Designing a helical minibinder against a DUF4382 domain

The surface this binder covers is a stretch of beta strands and adjoining loops on a DUF4382 domain-containing protein from the Bacteroidota/Chlorobiota group. Valines, threonines and other small side chains lie there alongside a few long, charged ones. The binder has 63 residues and lays two helices against this surface. All structures here are computed, and every binding outcome is a prediction drawn from them, not a measurement.

Target sequence: MSTMQRLLRYAGSGLLALALASCAEETGPETTVVNAKVDGVLFTSQVVTNLHATSSLRFTAVQAATSDTIVIDMPKIQGTGSLVIGGKGGVVAEYRAPGKYFTSIDTLNSVQGSVELSQFDDKGAVGIFTFQAYQNKDANGEIVVVNEGSFSIKF

Starting binder: SEEELRSEERYLEELEAALRQVERKNADVKGGEALAEYLSVRRALKRAIRRQRRYVRRLRRAQ

Computed backbone of the complex, before any changes:
Amino acid sequence: MSTMQRLLRYAGSGLLALALASCAEETGPETTVVNAKVDGVLFTSQVVTNLHATSSLRFTAVQAATSDTIVIDMPKIQGTGSLVIGGKGGVVAEYRAPGKYFTSIDTLNSVQGSVELSQFDDKGAVGIFTFQAYQNKDANGEIVVVNEGSFSIKF
Amino acid sequence: SEEELRSEERYLEELEAALRQVERKNADVKGGEALAEYLSVRRALKRAIRRQRRYVRRLRRAQ
Repeated sequence: MSTMQRLLRYAGSGLLALALASCAEETGPETTVVNAKVDGVLFTSQVVTNLHATSSLRFTAVQAATSDTIVIDMPKIQGTGSLVIGGKGGVVAEYRAPGKYFTSIDTLNSVQGSVELSQFDDKGAVGIFTFQAYQNKDANGEIVVVNEGSFSIKF
Repeated sequence: SEEELRSEERYLEELEAALRQVERKNADVKGGEALAEYLSVRRALKRAIRRQRRYVRRLRRAQ
């Protein structure tokens, strides 16, 4: 019973994951949007620029009404899956508002968040993210917490 | 603070690119709610760009 149920669970999960990945790759993003909550406050942007190559993506999402800005820079993408923000992986997140600049870079190279990519190909990029970031690269200074991040970016 | 200046110059470039994207996306927008929304977004980005340009100029003088 347990072995059969585990196999059925894995088969079911695998099928669902395969179907989602297949659908995302085939259709690609039709529109461009980035959403998040910045210290619990809704951020939404349809004004997104990007620089992408075969294995890298930097996007800049501007919430036009406020000029508040989220940047995610992923310099080494090796397919879909998880990327660590902070640490030694080179992924950097930034948050900007008038007069304020926060970066996930700190002097300790600590893990600050993650990106989960569900699509990255010639049609676009889709994923979710969360991170924290520091003013003046100071882990003891003012911080911002960005949760519930999502992006869908048409190339 | 040379790193700070380069960072703030990049932010200015990103805001300017955002404005260009908004203008391209709305090149054929006609009257009504869509036009009002476009003009509001454009105005907000232009204000942000002016503010950032002044800040970058101040940083350059401090170098």

Each variant is made from the best design so far, called the template, and is compared with it. The starting binder is the first template.

1. We mutate binder aspartate 28 to glycine, at a loop position with no lasting target contact. Binding is predicted to hold steady, and the template stays. Gly28 is also clear of the target, which may explain the tolerance, although binder Tyr11 loses its packing on target Thr69.

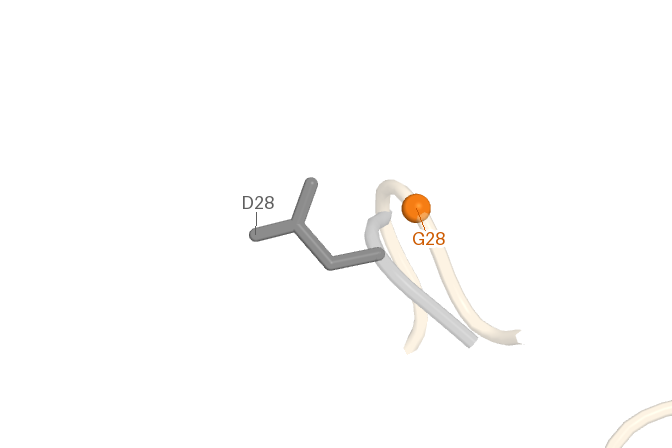
Aspartate 28 to glycine, with the old binder overlaid on the new pose and no target residue near enough to draw; close-ups show old side chains in gray, new ones in orange and target residues in blue. Here and below, any dashes link polar atoms that lie close in one sampled model; only those that persist from model to model count as bonds in the text.

2. Alanine 18, in the binder's first helix, grazes target Val47, Thr49 and Val62, and here becomes methionine. With this mutation the modelled complex weakens. No reliable pose emerges, so there are no new contacts to read, but a long side chain may not fit where a methyl group already reaches the target.

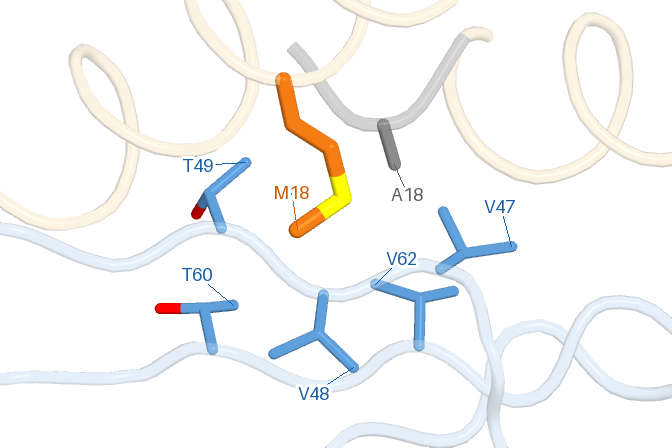
Alanine 18 to methionine, with target Val47, Val48, Thr49, Thr60 and Val62.

3. Binder leucine 15 packs against target Val62. Changing it to tyrosine is expected to lower affinity sharply. The variant's placement is uncertain; a rigid ring with a polar tip is plausibly a poor substitute in this small aliphatic contact.

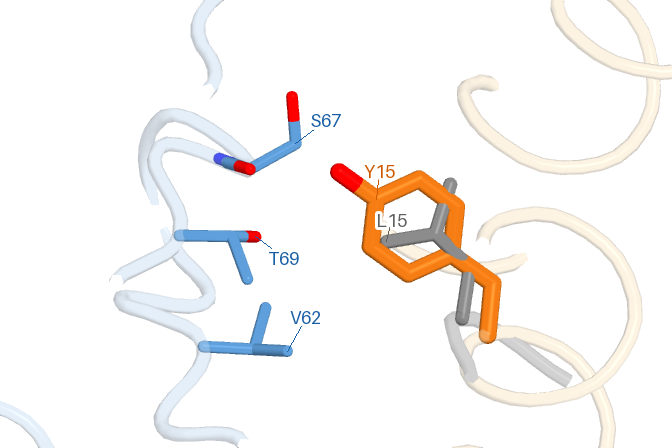
Leucine 15 to tyrosine, overlaid on the template's pose, with target Val62, Ser67 and Thr69.

4. This variant combines arginine 10 to histidine, glutamate 14 to lysine and alanine 18 to leucine. Binder Arg10 lies against the like-charged target Arg58, Glu14 forms a salt bridge with Arg58 and a hydrogen bond with Thr60, and Ala18 grazes the target as before. Predicted binding deteriorates greatly, with no dependable pose. Charge reversal near Arg58 and crowding at position 18 are both candidates, but the three mutations cannot be separated.

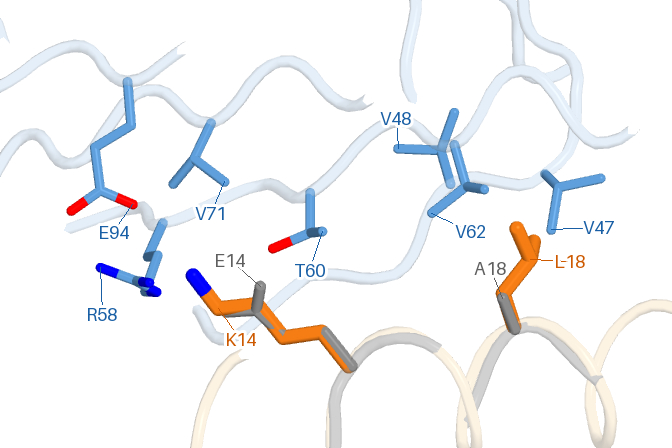
Glutamate 14 to lysine and alanine 18 to leucine, overlaid on the template's pose, with target residues including Val47, Arg58, Thr60 and Val62.

5. Next is leucine 35 to tyrosine, at a second-helix position with no persistent target contact. The computed complex strengthens, and this variant becomes the template. Tyr35 makes no persistent contact either, so the interface does not explain the gain; an effect on the binder's own fold is one possibility.

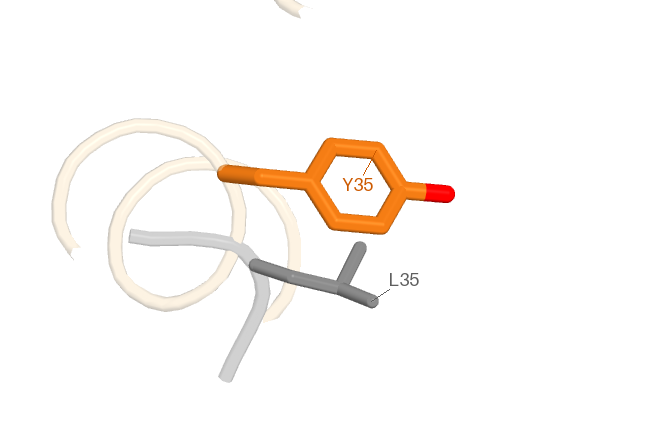
Leucine 35 to tyrosine, with no target residue near enough to draw.

6. In the new template, binder Ala18 rests on target Val62. Alanine 18 to valine is expected to reduce affinity greatly, and the binder can no longer be placed with confidence. Valine adds only two methyl groups, but it branches close to the backbone and favors helices less than alanine, so both fit and helix stability may suffer.

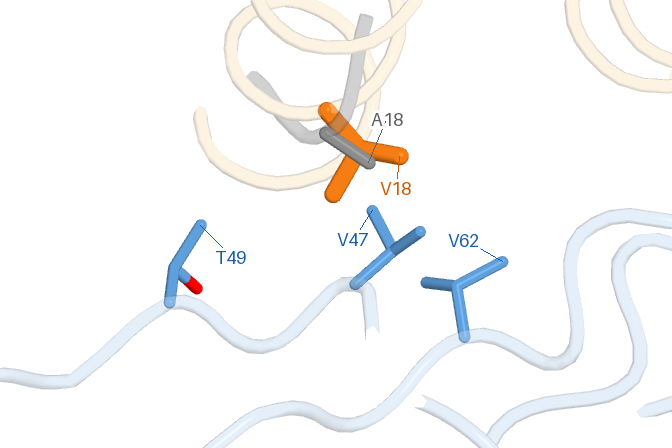
Alanine 18 to valine, with target Val47, Thr49 and Val62.

7. Leucine 45, in the second helix, packs on target Ala64 and is changed to lysine. Modelled binding falls far below the template's, and the pose is unresolved. The likely cost is placing a charge in a nonpolar contact with no evident partner for it.

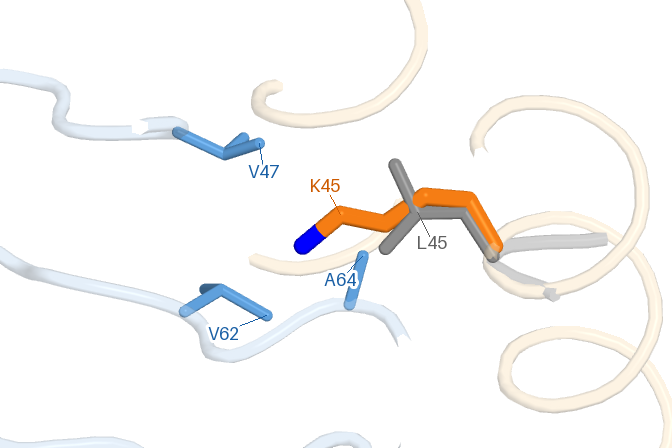
Leucine 45 to lysine, overlaid on the template's pose, with target Val47, Val62 and Ala64.

8. We mutate leucine 15 to phenylalanine; in this template the leucine lightly contacts target Val62 and Ser67. The predicted complex becomes much weaker and has no trustworthy pose. Since tyrosine fares similarly here, the trouble is probably the ring's size and shape more than the hydroxyl.

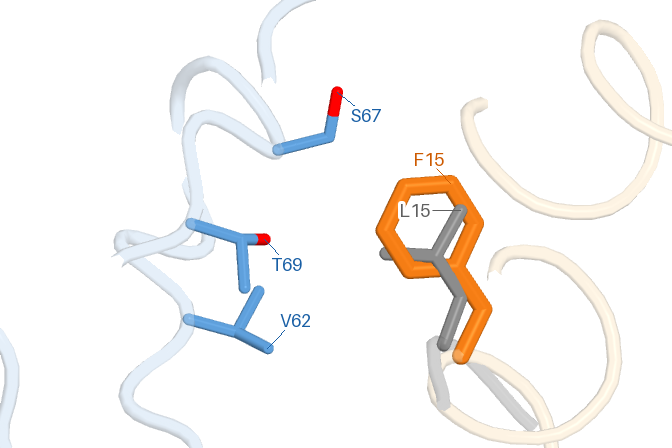
Leucine 15 to phenylalanine, overlaid on the template's pose, with target Val62, Ser67 and Thr69.

9. Binder Tyr11 hydrogen-bonds to both the backbone and side chain of target Ser67 and packs against Arg96. Tyrosine 11 to phenylalanine is expected to lower affinity. The pose becomes uncertain, and because the mutation removes only the hydroxyl, we can infer that this group helps position the binder.

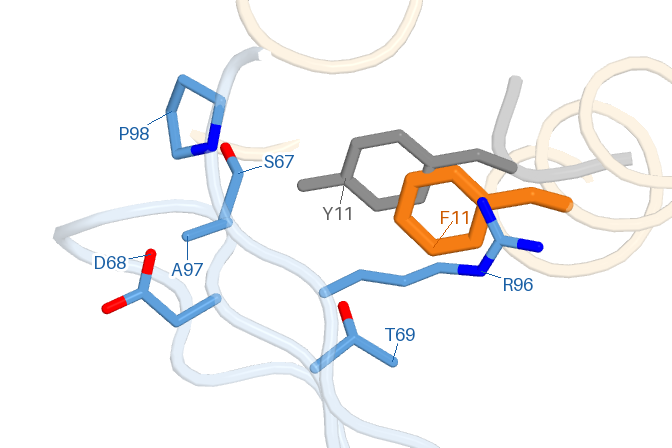
Tyrosine 11 to phenylalanine, with target Ser67, Asp68, Thr69, Arg96, Ala97 and Pro98.

10. Valine 22 to methionine alters a binder side chain that sits on target Val47. Computed binding declines relative to the template. Met22 still meets Val47, and binder Arg10 gains packing on target Arg58, so no lost contact accounts for the decline. Compact valine may simply fit better than a long, flexible chain.

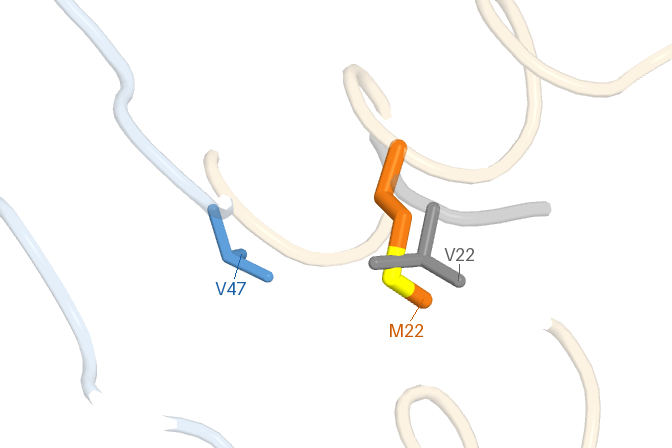
Valine 22 to methionine, with target Val47.

11. Alanine 48, in the binder's second helix, just reaches target Ser67 and is replaced by leucine. The modelled complex strengthens greatly, making this the template. Leu48 packs on Ser67 and binder Arg10 on target Arg58, while binder Tyr11 loses its hydrogen bond to the Ser67 backbone. Leucine may fill spare room in this arrangement of the helices.

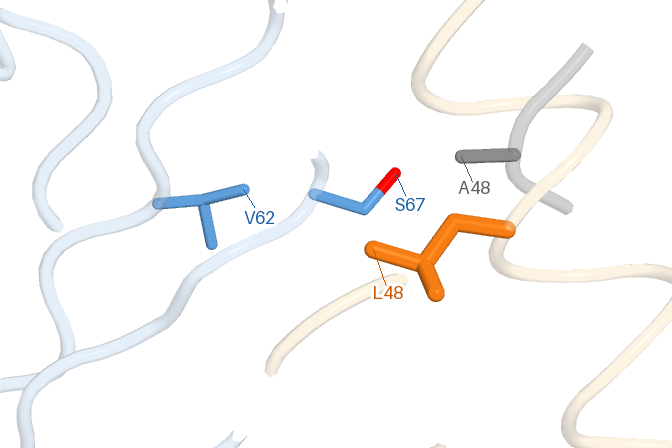
Alanine 48 to leucine, with target Val62 and Ser67.

12. One helical turn away, binder Ala44 lies against target Ala64. Alanine 44 to valine is expected to cost a great deal of affinity. Val44 packs on Ser67 instead, which suggests that the branched side chain cannot keep the close alanine-to-alanine fit.

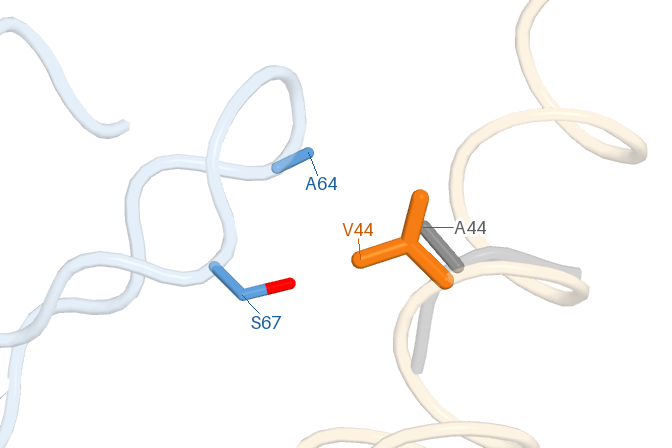
Alanine 44 to valine, with target Ala64 and Ser67.

13. Here we combine glutamate 14 to phenylalanine, glutamine 21 to glutamate and leucine 48 to glycine. In the template, Glu14 pairs with target Arg58 and both hydrogen-bonds to and packs on Thr60, Gln21 hydrogen-bonds to the Val48 backbone, and Leu48 rests on Ser67. Predicted binding improves greatly, and all three are carried forward in the new template. Phe14 packs on target Thr60, Val71 and Arg96, Glu21 lies on Thr49, and Gly48 only brushes Ser67. Binder Tyr11 regains its bond to the Ser67 backbone but loses one to Thr69. Target Arg96 gains a hydrogen bond from the backbone of binder Ser7, loses its salt bridge with Glu8, and now has the like-charged Arg10 nearby, which no longer packs on Arg58. The ring may cover nonpolar surface that glutamate cannot, and glycine may let the helices settle differently, but no mutation can be credited separately.

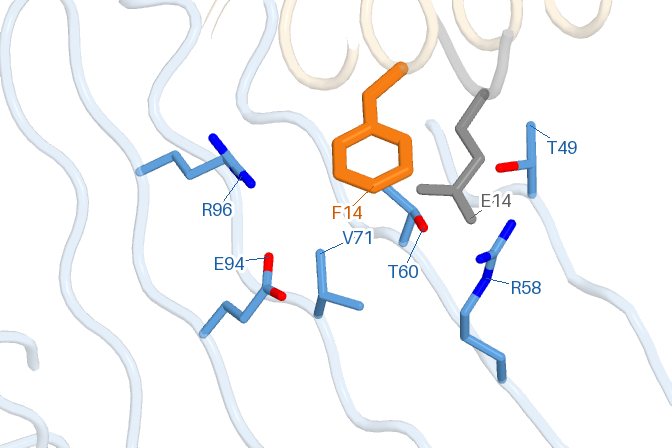
Glutamate 14 to phenylalanine, with target Thr49, Arg58, Thr60, Val71, Glu94 and Arg96.

14. This variant has phenylalanine 14 to tyrosine, alanine 18 to asparagine and glutamate 21 to phenylalanine. The old residues pack, respectively, on the target's Thr60, Val71 and Arg96 patch, on Val62 and on Thr49. Together the mutations leave the computed complex far weaker, without a settled pose. Enlarging position 18 is a suspect, given the earlier variants, though the other two may contribute.

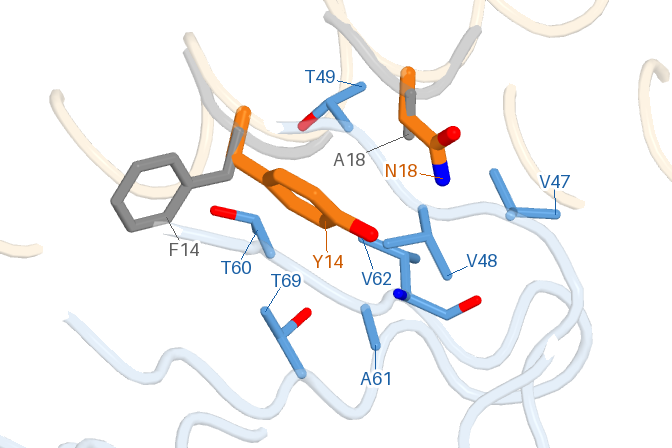
Phenylalanine 14 to tyrosine and alanine 18 to asparagine, overlaid on the template's pose, with target residues including Val47, Thr49, Thr60 and Val62.

15. We make glutamate 8 to glycine, lysine 25 to tyrosine and valine 41 to isoleucine. Binder Glu8 now has no stable target contact, Lys25 skims target Thr32 and Gln46, and Val41 skims Val47 and Ala64. The set is expected to lower affinity steeply, and no reliable pose is found. Such light contacts explain little; glycine could loosen the helix, or a larger side chain could crowd the interface.

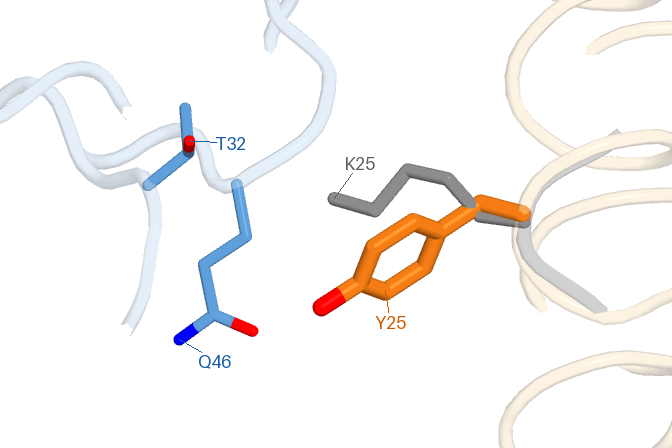
Lysine 25 to tyrosine, overlaid on the template's pose, with target Thr32 and Gln46.

16. Alanine 18 to methionine is now made in the current template, where the alanine packs on target Val62. Binding is predicted to deteriorate severely, and the placement is again uncertain. The same direction in two templates supports the inference that this site has little spare room.

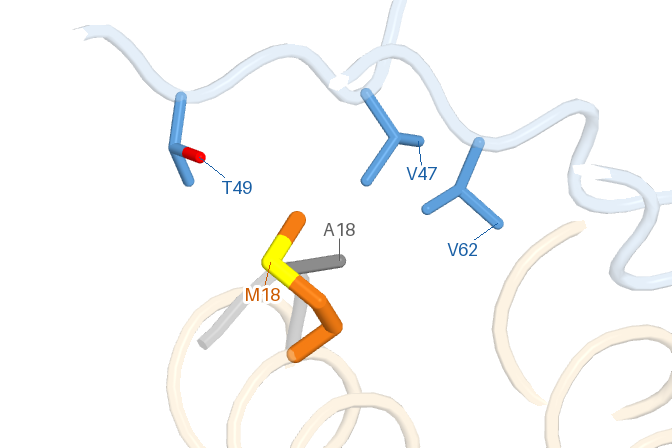
Alanine 18 to methionine, with target Val47, Thr49 and Val62.

17. Binder tyrosine 55, in marginal contact with target Gly99, becomes arginine. The modelled complex weakens greatly and lacks a convincing pose. So slight a contact does not explain this; perhaps the ring supports the binder's fold, or another positive charge strains an arginine-rich helix.

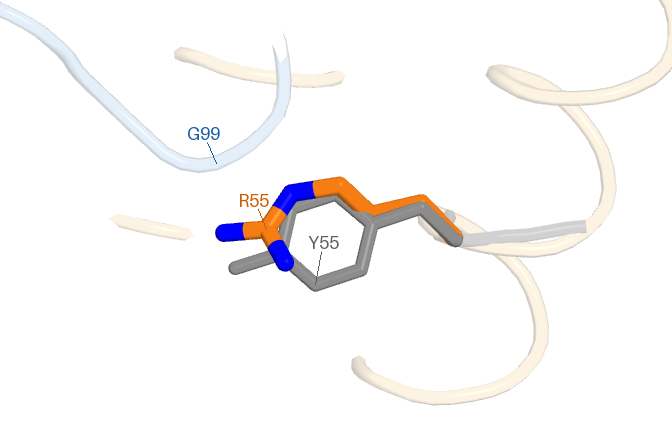
Tyrosine 55 to arginine, overlaid on the template's pose, with target Gly99.

18. The mutations are glutamate 21 to glutamine, leucine 45 to valine and arginine 51 to phenylalanine, at residues that pack on target Thr49, Ala64 and Pro98, respectively. Expected affinity drops a long way, and the pose is undetermined. Valine might fall short of Ala64, or a rigid ring might sit badly on Pro98, but none of the three is tested alone.

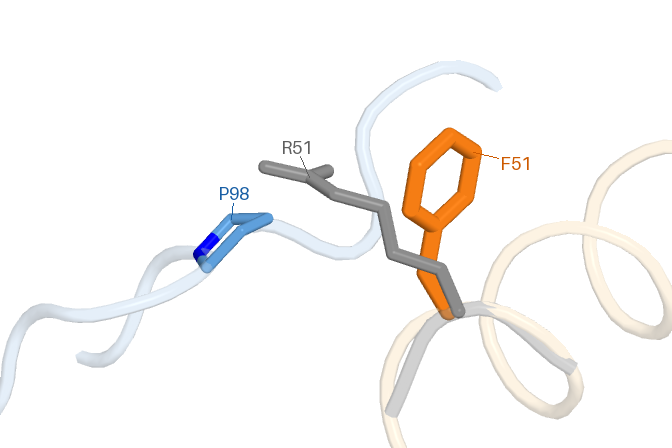
Arginine 51 to phenylalanine, overlaid on the template's pose, with target Pro98.

19. Valine 41 to isoleucine is made by itself, at a position that lightly touches target Val47 and Ala64. Predicted binding is about level with the template, which stays. Ile41 keeps the same light contacts, and binder Arg10 gains a salt bridge with target Glu94 without evident benefit. The loss in variant 15 therefore probably involves one of its other mutations, or the combination.

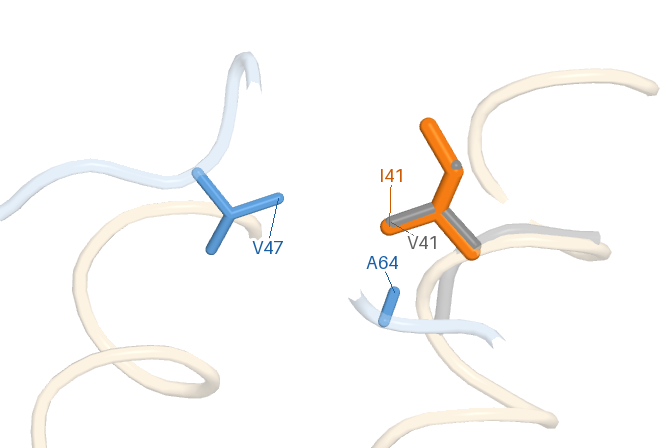
Valine 41 to isoleucine, with target Val47 and Ala64.

The best design overall is variant 13, which has a confidently modelled interface and is predicted to bind far better than the start. It carries Phe14, Glu21, Tyr35 and Gly48.

Final binder: SEEELRSEERYLEFLEAALREVERKNADVKGGEAYAEYLSVRRALKRGIRRQRRYVRRLRRAQ

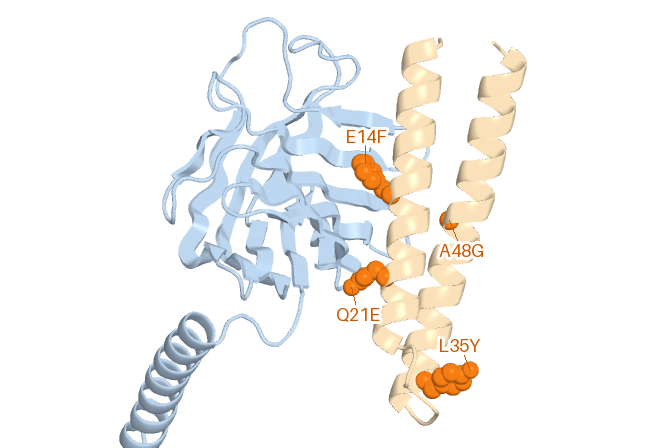
The whole final complex, with the target pale blue, the binder pale orange and side chains that differ from the start as orange spheres.

For this target, the predictions favor aromatic residues at two sites on the binder's first helix. Tyr11 packs on target Ser67, Arg96 and Ala97 and offers its hydroxyl to the Ser67 backbone, while Phe14 covers Thr60, Val71 and Arg96. Binder Ser7 adds hydrogen bonds to Arg96, and Glu21 and Arg51 lie on target Thr49 and Pro98. Support for Phe14, Glu21 and Gly48 applies to the three together. Tyr35 is favored too, without a steady target contact.

Over the target's valines and alanine, the predictions favor closely fitted aliphatic side chains: binder Leu15 and Ala18 on Val62, Val22 on Val47, and Ala44 and Leu45 on Ala64. Position 41 accepts valine or isoleucine, and position 48 seems to depend on its context. The models argue against rings at 15, anything larger than alanine at 18, methionine at 22, valine at 44, lysine at 45, arginine at 55 and removal of the Tyr11 hydroxyl.